# A nanobody against a bacterial CENP-V/GFA domain protein

The surface this nanobody covers is a patch of β-strands bordered by loops and a proline-rich C-terminal tail. It belongs to a bacterial CENP-V/GFA domain-containing protein. The binder lays CDR3 across the strands, with CDR1 against the loops on one side and CDR2 beside the tail.

Target sequence: MTLKGSCACGEVSYQITDPLKLVGNCHCSICRKTHGAAYVTWGIIAPGQFRWVTGEDAVVHRESSPGRTRCFCGKCGSPLASAHEGKVGEIVVGTLDDHPGSGPGEHIFVASKAPWHEITDNLPQHPEWPPGFTP

Starting nanobody: EVQLVESGGGLVQPGGSLRLSCAASGFTFRGYSMSWVRQAPGKGLEWVSYIFYDGGTKNYADSVKGRFTISRDNSKNTLYLQMNSLRAEDTASYYCARLWGWGVYVDVWGQGTLVTVSS

Predicted starting complex, target first:
Amino acid sequence: MTLKGSCACGEVSYQITDPLKLVGNCHCSICRKTHGAAYVTWGIIAPGQFRWVTGEDAVVHRESSPGRTRCFCGKCGSPLASAHEGKVGEIVVGTLDDHPGSGPGEHIFVASKAPWHEITDNLPQHPEWPPGFTP
Amino acid sequence: EVQLVESGGGLVQPGGSLRLSCAASGFTFRGYSMSWVRQAPGKGLEWVSYIFYDGGTKNYADSVKGRFTISRDNSKNTLYLQMNSLRAEDTASYYCARLWGWGVYVDVWGQGTLVTVSS
């Protein structure tokens, strides 16, 4: 199964093979500010699931911490993905053109939640990062 | 070549302490969240602890909370696990792990170091 996504202006497009591994909402202040939103819905993928299809040379990469970059369309500013040392590990679900198959399963960085936003679902809420890898 | 090499395991009496180290090379260590995972003889993997790349966010399995402390020294590319008040059920091979994607994947494993807690 292949999921396709694109930026608002259509200059950049990407695809993902196989389903997303996890879908979640990040409430951290960096996500809120970089997206102008109460939170960002991220789709988590394994290395190698992602490729740019069109417009890769228009993608701007901004380092947010050592080895971590945010990828956005240089023409329209749409945030698209986040990468570790050049490998995309997360995509912005709002940029998918196909249904991802499932909605968010959890909230993270709820300790940094916008004070004007109320979470009204029953999904798990983590103050910061989730518990991580569990066998 | 990306490598994780654990050390510091050994035989210790119940109630004793050990400090495990994991030396990382071949990647930008400070940019990755890291984890300790253990496997008791004949059993499956059990998550022990992780520390996020920001260095301030740490989490522990309930079975080790209050006894184990995870830490990292980014200047030495080294991950640590301080294990206090050791019990027989802590006997396991302990693995250093590099995490991917909100910590949901281990993309690099160390070879492991054996900890045996026995009188």

The structures and the effect of every mutation are computed, and none has been measured. Each mutant is made from the best design so far, the template, and compared with it. Numbering runs sequentially along each chain, without an antibody scheme, and mutations always refer to the binder.

## CDR3 and its neighbour CDR1

V106Y replaces a CDR3 valine that rests against F133 in the target's tail. The binder with V106Y is predicted to underperform the template. The tyrosine still meets F133, and binder V104 picks up target L22, but over in CDR1, Y32 loses its hydrogen bond to target E85. The larger ring may nudge the binder out of register, though the local contacts do not explain the result.

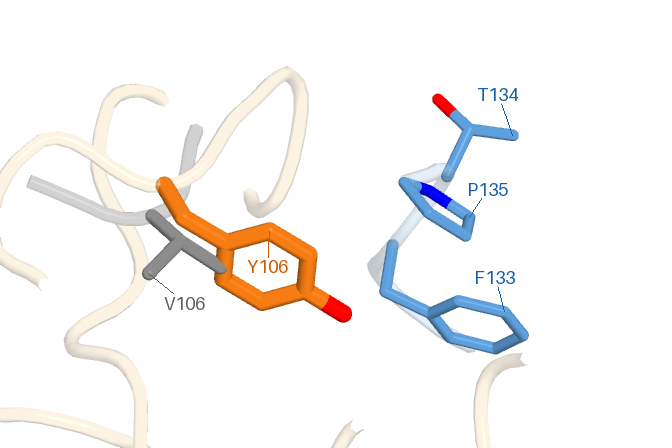
V106Y beside target F133, T134 and P135, with the old side chain in gray, the new one in orange and target residues in blue. Here and below, any dashes link polar atoms that lie close in one sampled model; only those that persist from model to model count as bonds in the text.

W100L/V106M changes that valine along with W100, which lies against target P47, H84, K87 and G89 and hydrogen-bonds to the backbone of I45. For this mutant, the modelled interface binds worse. The leucine keeps only H84, the methionine leaves F133 and just grazes P135, and binder G103 loses its backbone hydrogen bond to F133. Leucine probably cannot cover the broad patch that an aromatic ring does, but either mutation could be responsible.

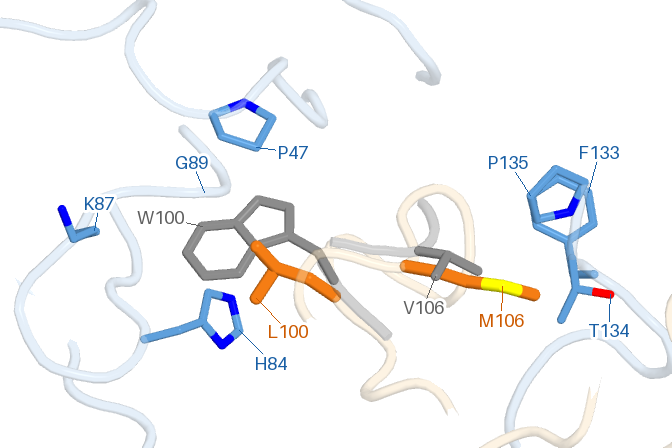
W100L/V106M with target P47, H84, K87, G89 and F133 to P135.

F27S/Y32N removes two aromatic rings from CDR1. F27 only brushes target E85, whereas Y32 leans on it and hydrogen-bonds to it. The mutant's predicted affinity is lower than the template's, and it has no reliable placement on the target. Asparagine may be too short to reach E85, and F27 may help hold the loop in shape, but there are no trustworthy contacts to check either idea against.

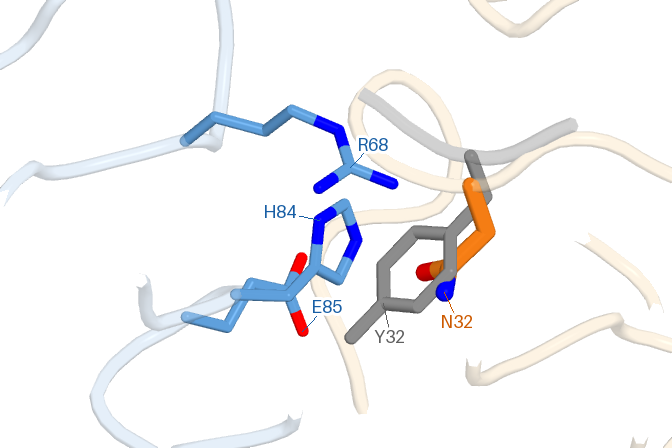
Y32N near target R68, H84 and E85.

G101A adds a methyl group in CDR3, where the glycine makes only glancing contact with target I44 and E90. This binder is predicted to outbind the template. The alanine settles against target G89 and E90, probably filling a small gap, and it may also stiffen the loop. G101A is carried forward.

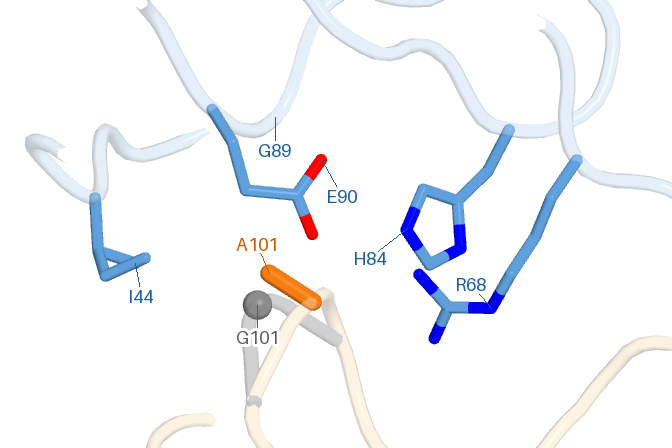
G101A among target I44, R68, H84, G89 and E90.

## The rim around target P66 and E85

T28I alters a CDR1 threonine that hydrogen-bonds to target E85 through both its backbone and its side chain. The interface is predicted to bind about as well as before. Isoleucine keeps the backbone bond and replaces the hydroxyl's bond with nonpolar contact, while binder Y50 loses a hydrogen bond to the backbone of target P131. The hydroxyl seems dispensable, and the template is unchanged.

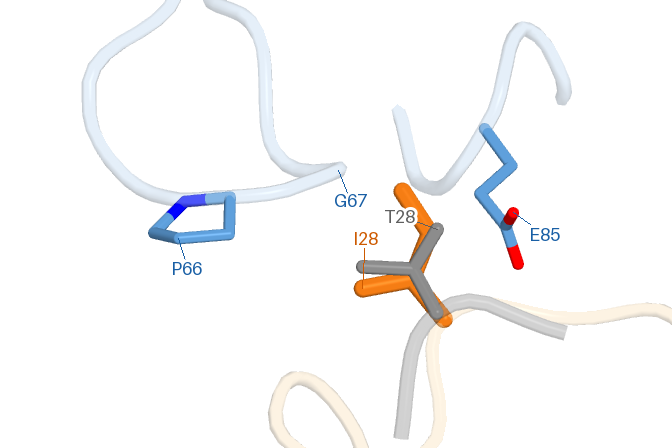
T28I beside target P66, G67 and E85.

S33H puts a ring where the serine has no consistent contact with the target. Computed affinity falls. The histidine reaches target W129, but the binder loses the T28 backbone bond and the Y32 bond to E85, and its Y53 comes away from target R68. The added bulk apparently reaches one partner by displacing its neighbours from theirs.

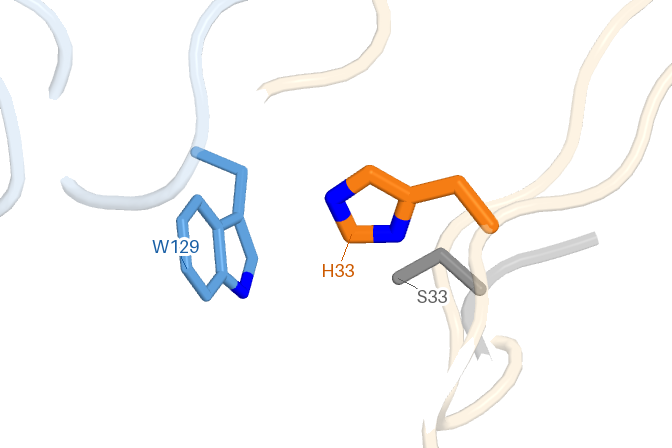
S33H next to target W129.

G31S gives a side chain to a glycine that skims target P66 and R68. The binder with G31S is expected to roughly match the template. The serine hydrogen-bonds to the backbone of P66, and its own backbone bonds to R68. Such bonds may do little more than replace those made with water, and the mutation is not adopted here.

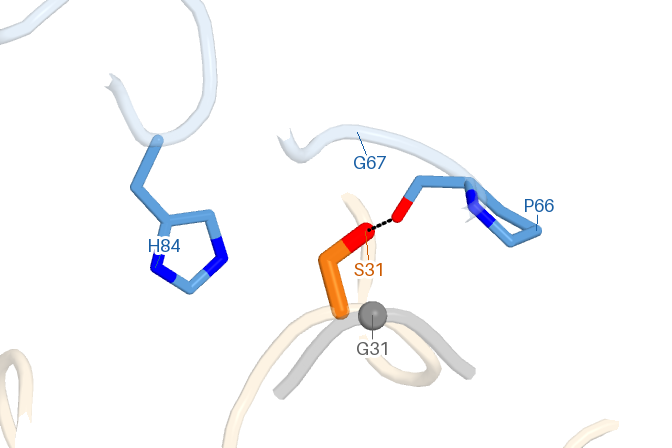
G31S with target P66, G67 and H84.

T28I/Y105L revisits the threonine bonded to target E85 and also changes a CDR3 tyrosine that, in this template, lies against target K21. The predicted interface binds better, and both mutations enter the template. I28 touches target P66 and E85, and L105 sits on A46. Nearby, binder W100 gains A46 and V104 gains L22 and I44, although a few contacts are lost, including binder W109 with target F133. Since T28I alone made little difference, I suspect the smaller leucine lets CDR3 settle onto the strands.

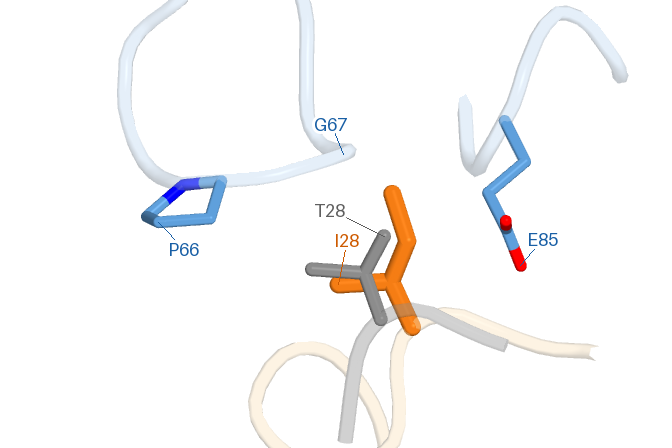
T28I, from the T28I/Y105L mutant, beside target P66, G67 and E85.

## The strands and the tail

Y53N/G103T changes a CDR2 tyrosine that contacts target R68 and W129, and the CDR3 glycine whose backbone pairs with that of target F133. Predicted affinity is far lower than the template's, and the binder has no dependable position on the target. Asparagine gives up the aromatic surface, and a branched threonine may not suit the turn that glycine makes. Either could be enough.

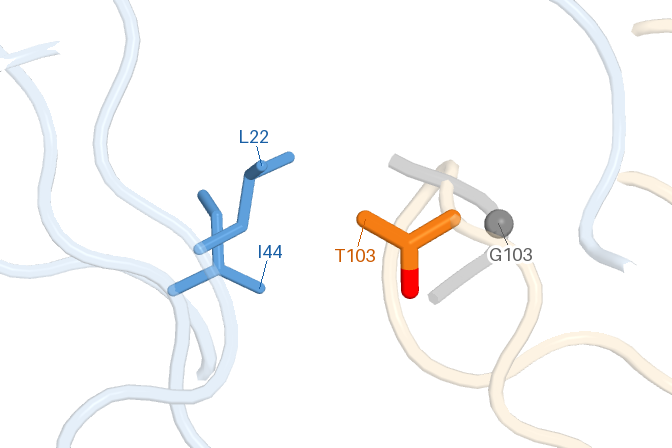
G103T near target L22 and I44, with the mutant superimposed on the template's pose.

R30S/W100F shortens an arginine lying against target P66 and swaps the tryptophan that spans target A46, P47, H84, K87 and G89 and bonds to I45. This binder is predicted to be about level with the template, which stays as it is. The serine nearly lets go of P66. Phenylalanine loses the hydrogen bond but covers the same patch plus V88, while binder R98 ends up near the like charge of target K87. Set beside the earlier leucine, this suggests that a flat aromatic face matters more at position 100 than the hydrogen bond, although both mutants carry a second change.

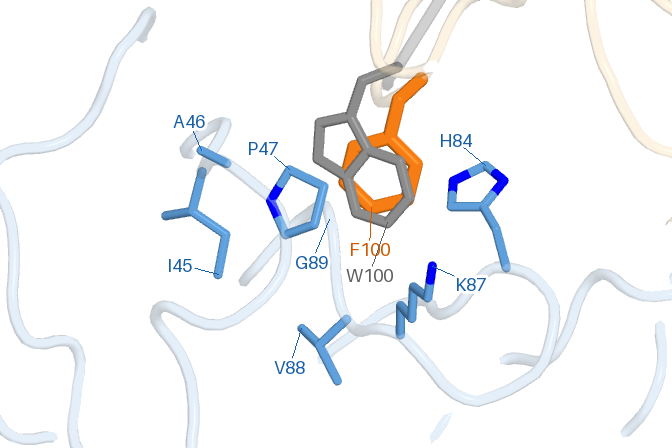
W100F against target I45, A46, P47, H84, K87, V88 and G89.

G31Y/V104Y introduces tyrosines at the glycine skimming target P66 and R68 and at a valine touching target K21, L22 and I44. The modelled interface binds worse. Y31 contacts target P66, G67 and E85, but binder I28 and R30 both lose P66, and I28 loses its backbone bond to E85. Y104 keeps L22 and trades K21 and I44 for target P130, G132 and a hydrogen bond to E106. Both rings find partners at the expense of existing contacts, so crowding at either site is plausible.

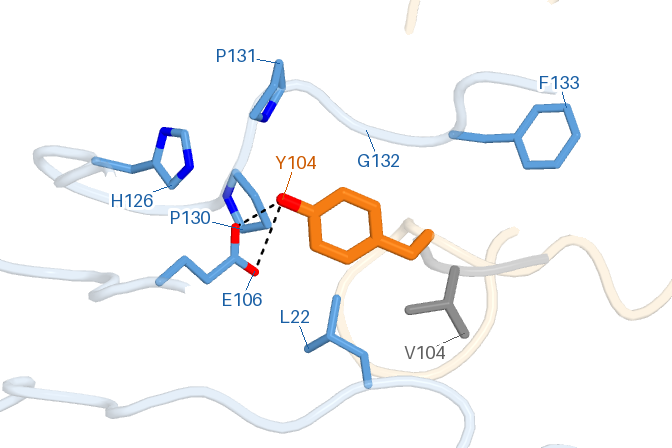
V104Y among target L22, E106, H126 and P130 to F133.

G31S/F52W pairs the serine at that same glycine with a larger ring in CDR2, where F52 rests on target W129. Computed affinity rises, and both mutations are kept. S31 touches target G67 and makes a backbone hydrogen bond to R68, while W52 extends over both W129 and P130. Aromatic rings stack well on proline, and G31S was about neutral in an earlier template, so the tryptophan is the likelier contributor, though it is not tested alone.

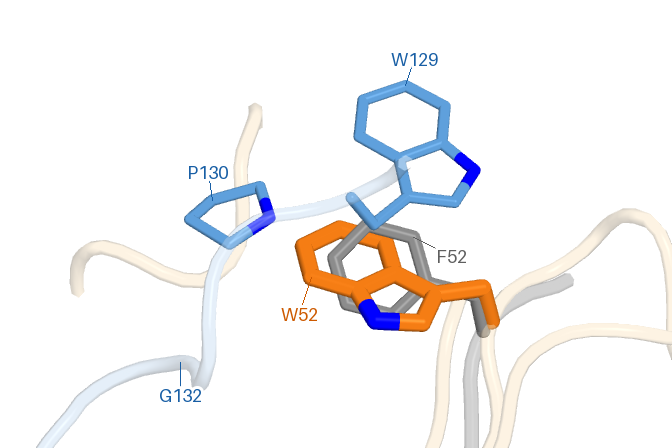
F52W against target W129, P130 and G132.

## CDR3 and CDR2 around target W129

A101W/V106I enlarges the alanine tucked against target G89 and E90 and the valine on target F133. The binder is predicted to underperform the template by a wide margin, and no convincing complex emerges. A gap that suits a methyl group is unlikely to hold an indole, so I suspect a clash at position 101. The isoleucine cannot be cleared, however, as the other mutants at 106 are also predicted to lose ground.

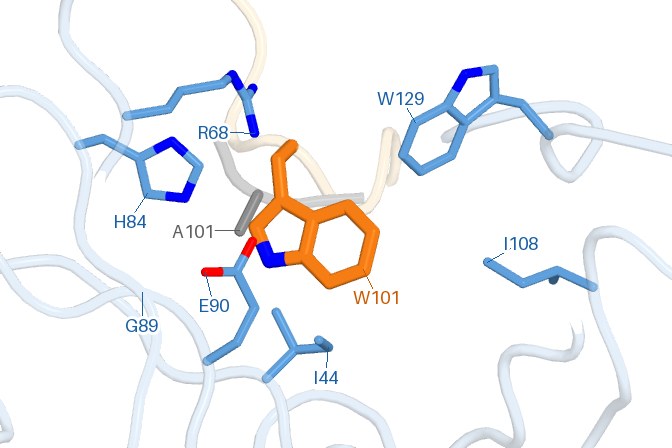
A101W among target I44, R68, H84, G89, E90, I108 and W129, with the mutant superimposed on the template's pose.

D54F/W102M replaces an aspartate hydrogen-bonded to target W129 and a tryptophan surrounded by target L22, G24, C26, W42, I44, I108 and W129. The predicted interface binds far worse. F54 finds no lasting partner. M102 stays in the pocket and makes backbone hydrogen bonds to target E90 and W129, but it no longer reaches L22, G24 or I108. Binder Y53 and T57 also come off W129. A thin, flexible methionine probably underfills this hydrophobic pocket, and losing the aspartate may loosen CDR2 as well.

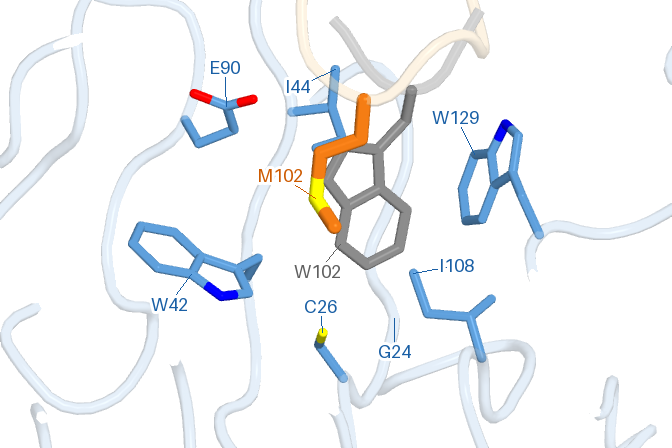
W102M among target G24, C26, W42, I44, E90, I108 and W129.

L105Y restores the original tyrosine in place of the leucine on target A46. Its predicted affinity is lower than the template's. The tyrosine actually touches more, reaching target K21, I45, A46 and P47 and hydrogen-bonding to the A46 backbone. Meanwhile binder W100 exchanges A46 for V88, and Y50 loses target P131. This single change supports leucine as the useful half of T28I/Y105L, perhaps because it leaves W100 room to sit properly.

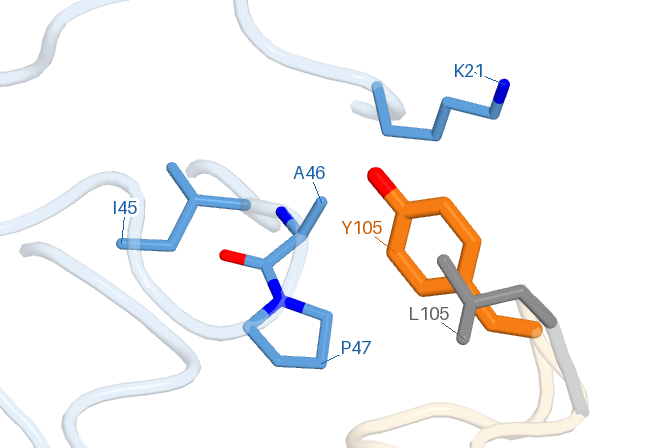
L105Y beside target K21, I45, A46 and P47.

Y53D/T57K puts charges into CDR2, where Y53 contacts target R68 and W129, and T57 touches W129 and hydrogen-bonds to target E128. The binder is predicted to fall short of the template. K57 forms a salt bridge with E128, and binder W52 gains target F109 and E128, but D53 holds on to nothing, despite the arginine nearby. An exposed salt bridge is probably poor compensation for the lost ring.

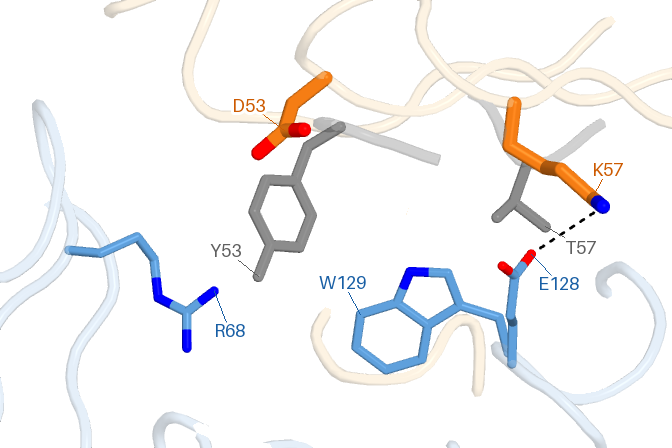
Y53D/T57K with target R68, E128 and W129.

Y53F/D107T takes the hydroxyl off that tyrosine and changes a CDR3 aspartate at the fringe of target P47. The modelled interface binds far worse, and the binder shifts on the target. T107 now sits against P47, but F53 has no stable contact. Binder I28 loses target P66, S31 its bond to R68, and T57 its contact with W129. The hydroxyl may help position CDR2, or the aspartate may support the base of CDR3, but the contacts do not show what starts the shift.

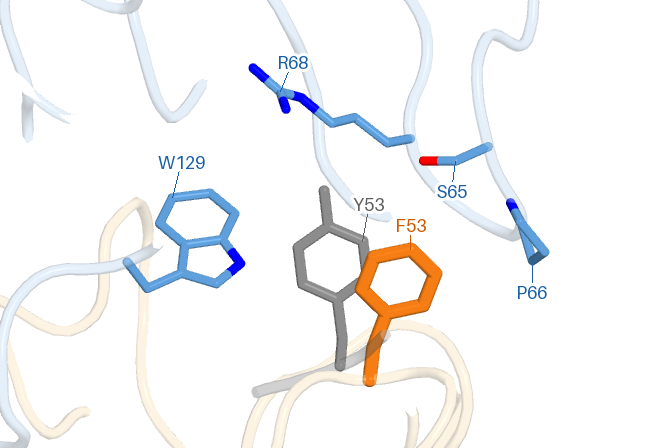
Y53F near target S65, P66, R68 and W129.

## What the target asks of a binder

The best design carries T28I/G31S/F52W/G101A/Y105L. It is predicted to bind far better than the starting nanobody, and its interface is modelled with confidence.

Final nanobody: EVQLVESGGGLVQPGGSLRLSCAASGFIFRSYSMSWVRQAPGKGLEWVSYIWYDGGTKNYADSVKGRFTISRDNSKNTLYLQMNSLRAEDTASYYCARLWAWGVLVDVWGQGTLVTVSS

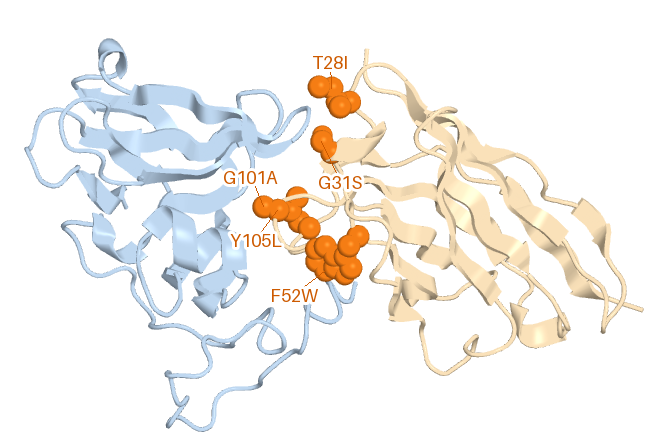
The final complex, with the target in pale blue, the binder in pale orange and the side chains that differ from the start as orange spheres.

The predictions favor a CDR3 that alternates large and small residues across the strands. Binder position 100 suits an aromatic ring, tryptophan or apparently phenylalanine, over target P47, H84 and K87. Position 101 suits alanine against G89 and E90, and 102 suits tryptophan in the pocket lined by W42, I44 and I108. Leucine does better than tyrosine at 105. G103, V104 and V106 are best left small, keeping the binder close to target L22 and F133.

In CDR2, the predictions favor W52 over target W129 and P130, with Y53, D54 and T57 completing the hold on W129. Every mutant that loses Y53 does worse, though each has a second mutation. In CDR1, they favor keeping Y32 and the backbone of residue 28 bonded to target E85, with threonine or isoleucine at 28 and small residues at 31 and 33.

The changes to avoid are extra bulk at binder positions 31, 33, 101, 104 and 106, and the loss of aromatic rings at 32, 53, 100 and 102, bearing in mind that many of these are seen only in pairs. On this surface, a new hydrogen bond or salt bridge brings little predicted benefit when it disturbs the fit of the residues around it.